Engineer: An arginine on a target helix lies against the second helix of our 67-residue minibinder and hydrogen-bonds to a serine there. The target is a LysR substrate-binding domain-containing protein from Actinomycetes.

Target sequence: MISASWADLADGLAAARAVGSGRVGRLRIGFAASLALTILPGLLRSLLRTFRHQFPGVHLDIHEMTTAPQIAALHDKTIDIGLLREPPTDETELGFRTVLSEPFVAVLPFTHPLATQRAVQLAQLADSPFVLLPRAVGPTLHDQIISLCTAAGFTPQIAQRPVEWQTVCALVETGLGVSLAPASTRRIRLKGVAFRRIEPGTARTRVAVAWREYDHNPLVTSLLATISQDPPDRPCGQ

Starting binder: MNSVEIMRKLVKDHGERLRPMEKEYAEMKADVGNDLQAEALEDFRESLEDMKESYEALVEVLEELEQ

Predicted structure:
Amino acid sequence: MISASWADLADGLAAARAVGSGRVGRLRIGFAASLALTILPGLLRSLLRTFRHQFPGVHLDIHEMTTAPQIAALHDKTIDIGLLREPPTDETELGFRTVLSEPFVAVLPFTHPLATQRAVQLAQLADSPFVLLPRAVGPTLHDQIISLCTAAGFTPQIAQRPVEWQTVCALVETGLGVSLAPASTRRIRLKGVAFRRIEPGTARTRVAVAWREYDHNPLVTSLLATISQDPPDRPCGQ
Amino acid sequence: MNSVEIMRKLVKDHGERLRPMEKEYAEMKADVGNDLQAEALEDFRESLEDMKESYEALVEVLEELEQ
Repeated sequence: MISASWADLADGLAAARAVGSGRVGRLRIGFAASLALTILPGLLRSLLRTFRHQFPGVHLDIHEMTTAPQIAALHDKTIDIGLLREPPTDETELGFRTVLSEPFVAVLPFTHPLATQRAVQLAQLADSPFVLLPRAVGPTLHDQIISLCTAAGFTPQIAQRPVEWQTVCALVETGLGVSLAPASTRRIRLKGVAFRRIEPGTARTRVAVAWREYDHNPLVTSLLATISQDPPDRPCGQ
Repeated sequence: MNSVEIMRKLVKDHGERLRPMEKEYAEMKADVGNDLQAEALEDFRESLEDMKESYEALVEVLEELEQ
């Protein structure tokens, strides 16, 4: 019986490469803070369940970091997987796979005149004070929001800079301003806050998994296969 | 922070968000006989279920990391 010889050799080579790389027993994942309410919990649970069956001795290591630190950490091999918004388009040694593509929504106090509409034109918010996370908390998301406003013809007047989305929503609820957020921020629901589609509604913010393109790490391969088995939202938003 | 500490923070943050949502859902449900709330109640129920699923996923991950 010779049916197992190539598979056994391939398994042995993969294990030797994992040991030689210093990553045996560990998959290191960087993630942007804004993803903790959306895709991160399900991804981690799916990975743990998969690893229990395929790689029972592997630990997940998670690190909160913004996009540029994740890109640098992928290149210097301090993480194996990045989970980030708006992956760069000119990284030839990194692979990216979009796992969520979502529109932006207006965040309005429920008493706001525009809250009675299912959609608002973004330019209609030009004279409203804005409540936004500081750039330091989420640089790419902040810059996307500012760019949407400038493309609509205005620079938002940022009146409040709380450091958590729950506080953003609470301040909006009190009537201190409006906000603009990825649609998934609706998970922070307060009864006095309305989330409304914006027009133009073509802008989207993408979340991607990032990895080193020539990394033969079977933990990375298993993660990529696990992503295709995620909850009913489409795993690849295009 | 190490991975366990990060996960504990995420679990804590989600749990603190869930409690007010559950209370508000119960209040809305008790008051649904007043017009104009049926669709808002269903939308809120979906948001609450999404948050509960995320919370349960994070708890499962934390329990694995603490072993």

Analyst: That is target R187, one of several arginines near a hydrophobic patch that includes L37, P41 and L44. The structures and binding effects here are computed predictions, plausible but unmeasured.

Engineer: The first trial puts D50S and A57G into binder helix 2. What happens?

Analyst: The modelled interaction gets much weaker. D50 rests against target R187, and A57 against target P41 and R45, but the variant has no reliable placement. Losing an acid beside arginine could hurt, as could glycine loosening the helix.

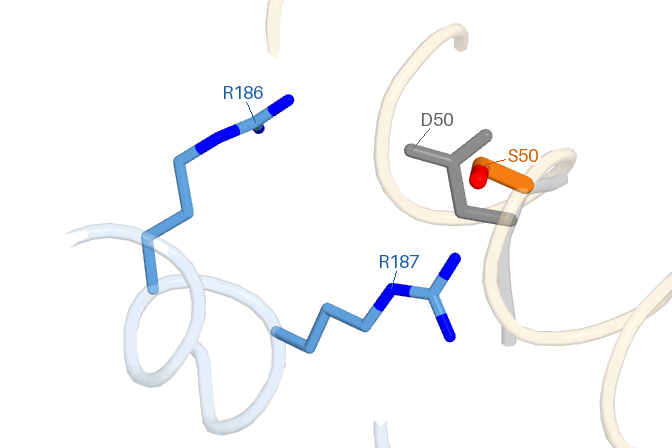
D50S overlaid on the earlier pose, with the old side chain gray, the new one orange, and target R186 and R187 blue. Throughout, dashed lines are the polar contacts of just the one model drawn; the discussion ignores those that don't recur across predictions.

Engineer: What about S3R, M7N and E64L?

Analyst: They greatly weaken the modelled interaction, leaving the pose uncertain. Originally, S3 hydrogen-bonds to the backbone of target I62, M7 touches that residue, and E64 pairs with target R52. Both ends of the binder chain change, so blame cannot be assigned.

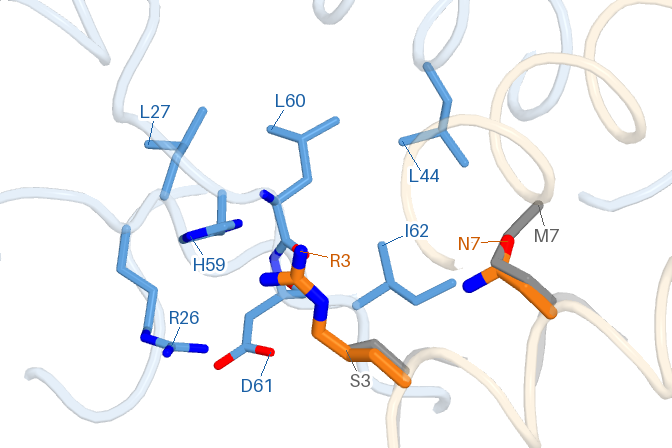
S3R and M7N overlaid on the earlier pose, near target L44, D61 and I62.

Engineer: And R17A with L58Q, one in each helix?

Analyst: The modelled interaction is far weaker. R17 normally leans on target L37, and L58 on target P41. A shorter or more polar side chain may cover these nonpolar residues poorly, though the new contacts are unresolved.

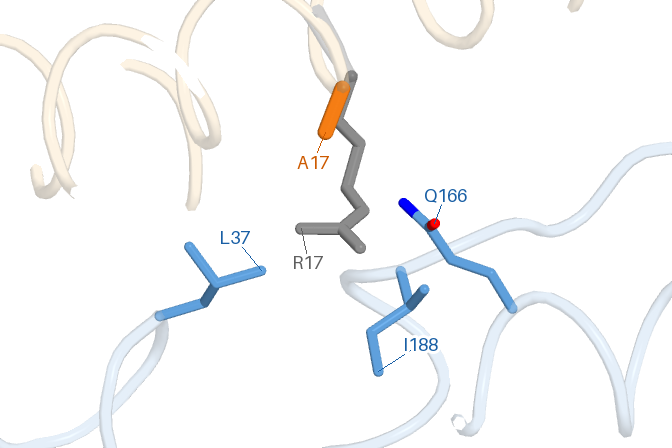
R17A with target L37, Q166 and I188.

Engineer: How do M7A, L58I and V61A fare?

Analyst: The modelled interaction weakens sharply, with no dependable pose. Alanine probably leaves gaps where M7 meets target I62 and V61 nestles among target L44, R45 and L48. Isoleucine also changes the shape offered to target P41.

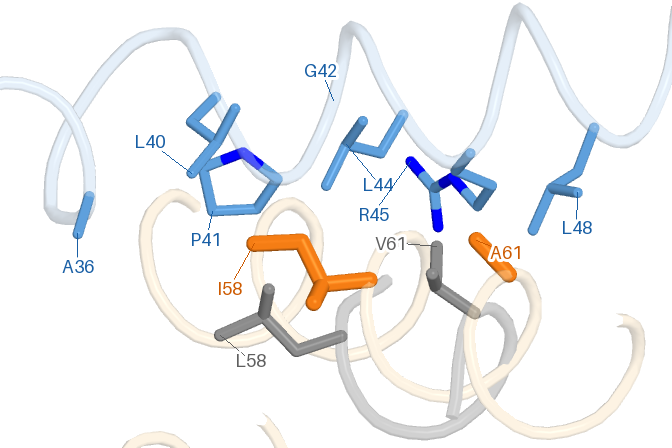
V61A and L58I overlaid on the earlier pose, near target P41, L44, R45 and L48.

Engineer: What do S3E, M21Q and E60L do?

Analyst: They make the modelled interaction much weaker, and the binder's position unclear. M21 only grazes target R189, whereas S3 bonds to the target backbone and E60 pairs with target R49. Those polar contacts are plausible losses, but no replacement is isolated.

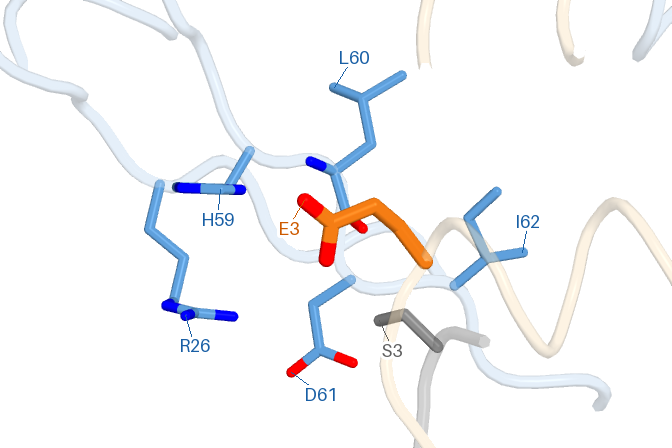
S3E with target H59, D61 and I62.

Engineer: And E64S alone?

Analyst: The modelled interaction is again far weaker. E64 lies against target L48 and forms a salt bridge with R52. No trustworthy pose emerges, but short, neutral serine presumably lacks the reach and charge for that job.

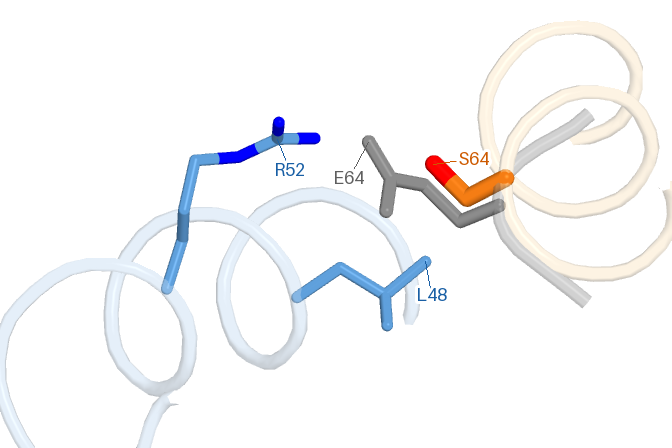
E64S overlaid on the earlier pose, beside target L48 and R52.

Engineer: Suppose R17Y accompanies L58Q.

Analyst: The modelled interaction weakens greatly, and the contacts with target L37 and P41 can no longer be placed. L58Q appears in both trials that replace R17, so either position could be responsible. The start remains the best design so far.

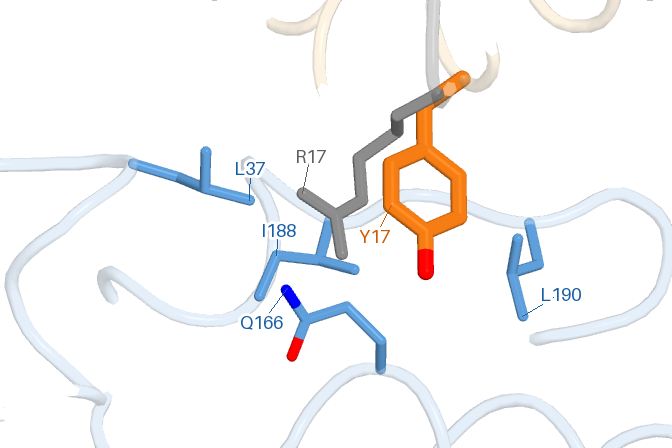
R17Y with target L37, I188 and L190.

Engineer: What does A40E do in helix 2?

Analyst: The modelled interaction gets stronger. Alanine has no consistent partner, while the longer, negative glutamate forms a salt bridge with target R196, the likely reason. Binder D43 also pairs with target R186, and binder M51 meets target L37. A40E is carried forward.

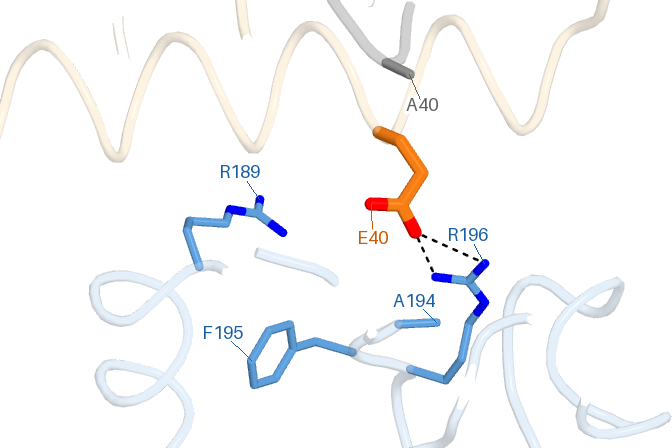
A40E with target R189 and R196.

Engineer: On that design, what about S3K in helix 1?

Analyst: It leaves the modelled interaction much weaker. Serine's hydrogen bond to the target I62 backbone gives way to a lysine that just brushes target H59, L60 and D61. Binder D43 also loses a salt bridge to target R189. A small hydroxyl seems better suited to approaching this strand.

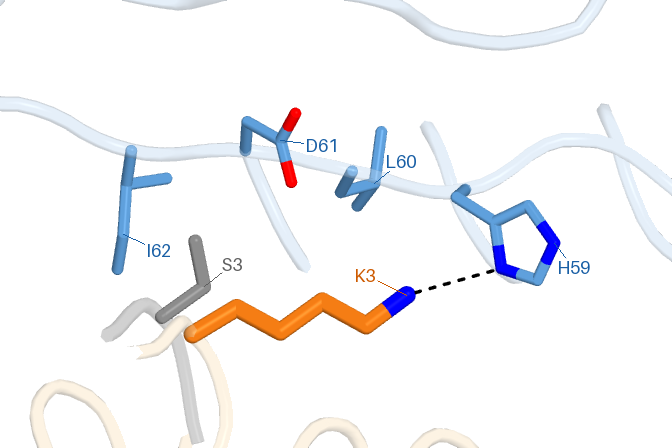
S3K with target H59, L60, D61 and I62.

Engineer: And A57G by itself?

Analyst: The modelled interaction gets weaker. Alanine's methyl group fits against target P41 and R45, while glycine hardly reaches R45. Although binder E60 gains a salt bridge there, binder H14 and R17 lose hydrogen bonds to the target backbone. That methyl may help seat the whole binder.

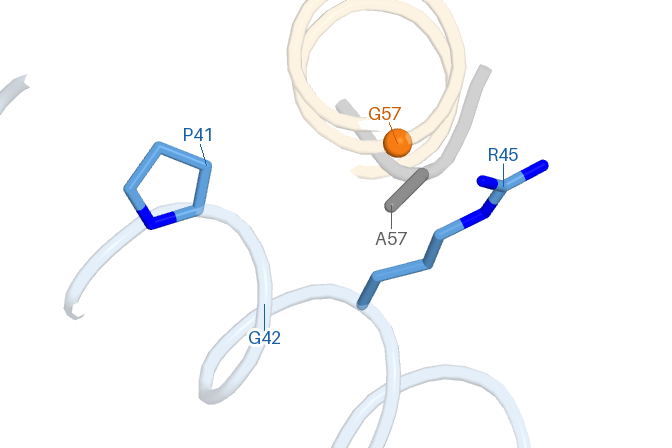
A57G with target P41, G42 and R45.

Engineer: What comes of M7I, M21Q and M51T?

Analyst: Together they strengthen the modelled interaction and are kept. I7 retains target I62 but loses L44, Q21 settles against target R189, and T51 gives up target L37 and most of its contact with R187. Binder L10 now touches target A36, and binder E24 and E39 pair with target R189 and R197. These gains may outweigh the lost packing, but no single replacement can be credited.

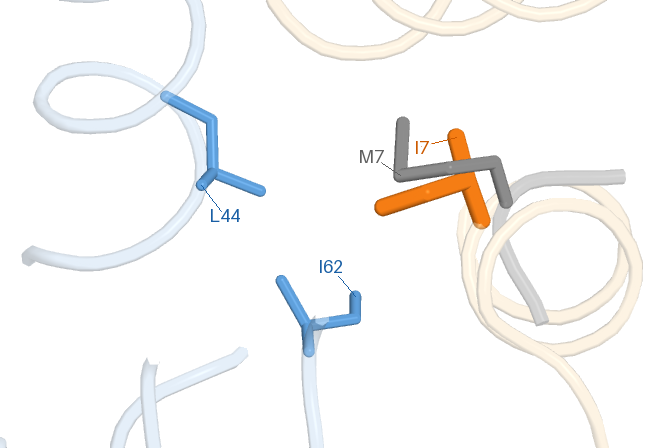
M7I with target L44 and I62.

Engineer: How about P20R in helix 1 with S54N in helix 2?

Analyst: The modelled interaction becomes stronger, making this the best design so far. Where proline has no lasting contact, R20 pairs with target E173 and lies against L190. N54 stays on target P41 and trades serine's hydrogen bond to R187 for one to the L37 backbone. The new salt bridges of binder E24 and E39 disappear. Removing proline may also steady the helix, though the two contributions cannot be separated.

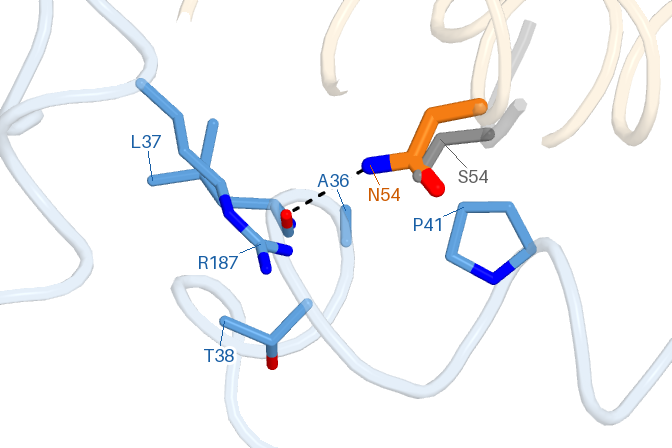
S54N with target L37, P41 and R187.

Engineer: From there, what does D31E change?

Analyst: The modelled interaction stays about the same. The longer acid reaches from helix 1 to pair with target K191, where aspartate has no steady contact. Binder E27 already pairs with that lysine, perhaps limiting the benefit.

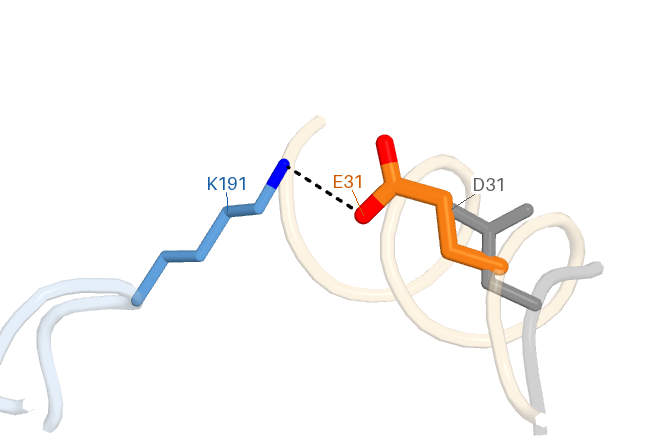
D31E with target K191.

Engineer: And D43E in helix 2?

Analyst: There is little change in the modelled interaction. Aspartate skims target R186 and R189, while glutamate forms a salt bridge with R189. That arginine already has binder E40 as a partner, so another acid may be redundant.

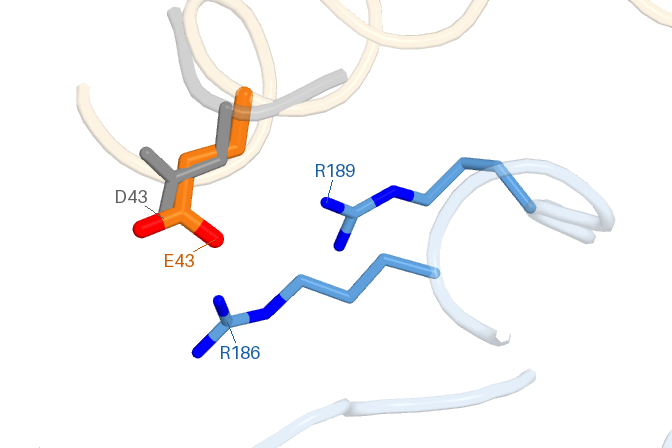
D43E with target R186 and R189.

Engineer: What if D43E comes with L58Y?

Analyst: The modelled interaction holds roughly level. E43 again pairs with target R189. Y58 keeps leucine's contact with target P41 and hydrogen-bonds to the A36 backbone, but binder H14 loses its bond there, suggesting an even trade.

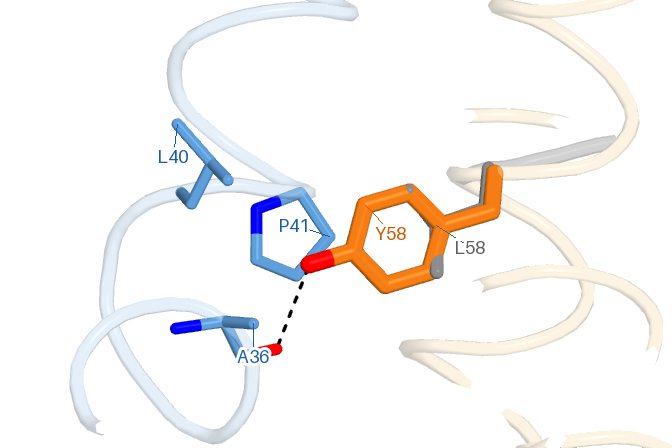
L58Y with target A36, L40 and P41.

Engineer: How does L36F in helix 2 fare?

Analyst: It leaves the modelled interaction essentially unchanged. Leucine touches target T116, and the larger ring reaches R118 too. The contacts do not explain why that brings no gain.

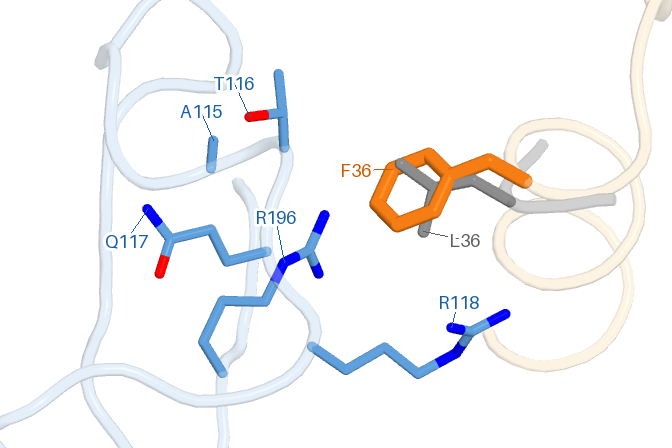
L36F with target T116 and R118.

Engineer: And L36F together with L58Y?

Analyst: The modelled interaction is about as strong as before. F36 touches only target T116, as leucine does, and Y58 again takes over binder H14's bond to target A36.

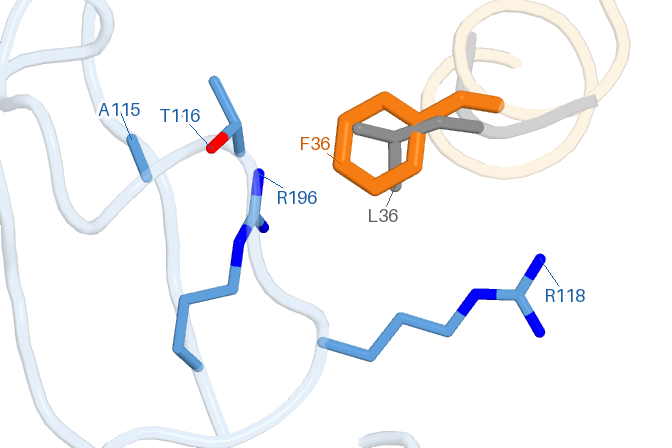
L36F with target A115, T116, R118 and R196.

Engineer: What about I6L, D31E and L58Y?

Analyst: The modelled interaction hardly shifts. L6 adds target F31 to its contact with I62, E31 pairs with target K191, and Y58 bonds to target A36. Binder L10 loses its packing on A36 and H14 its bond, so gains and losses may cancel.

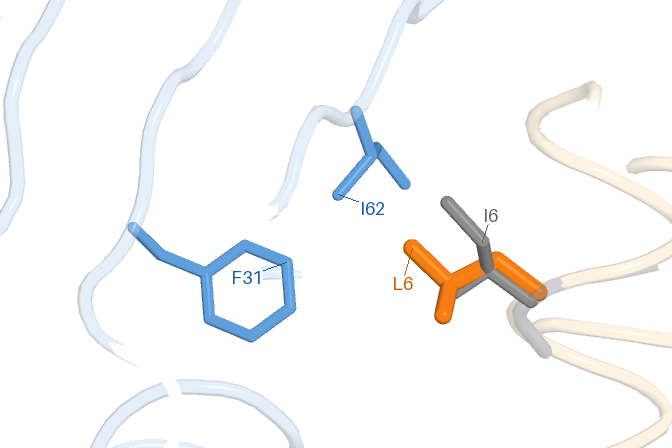
I6L with target F31 and I62.

Engineer: Which design is best overall?

Analyst: The one carrying M7I, P20R, M21Q, A40E, M51T and S54N. Its modelled interaction is much stronger than the start's, and its interface is confidently predicted.

Final binder: MNSVEIIRKLVKDHGERLRRQEKEYAEMKADVGNDLQAEELEDFRESLEDTKENYEALVEVLEELEQ

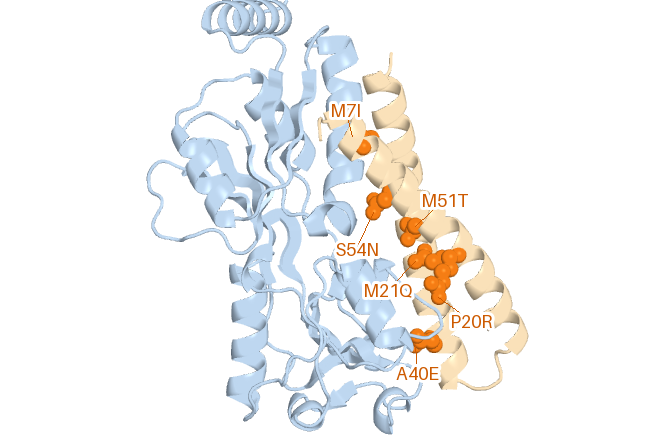
The final complex, with the target pale blue, the binder pale orange and the changed side chains as orange spheres.

Engineer: So what does this target want from a binder?

Analyst: The predictions favor acids facing its arginines, most clearly binder E40 at target R196 and binder E64 at target R52, with less direct support for binder D50 and E60. They favor nonpolar side chains at binder 57, 58 and 61 against the target helix around P41, though tyrosine is tolerated at 58, and at 6 and 7 against target I62. Polar groups engage the target backbone, notably small binder S3, along with H14, Q21 and N54, while binder R20 meets target E173. The evidence for R20, Q21 and N54 comes only from combined replacements.

The predictions argue against lysine at binder 3, glycine at 57 and serine at 64. Extra acids facing already paired target K191 or R189 bring little expected gain.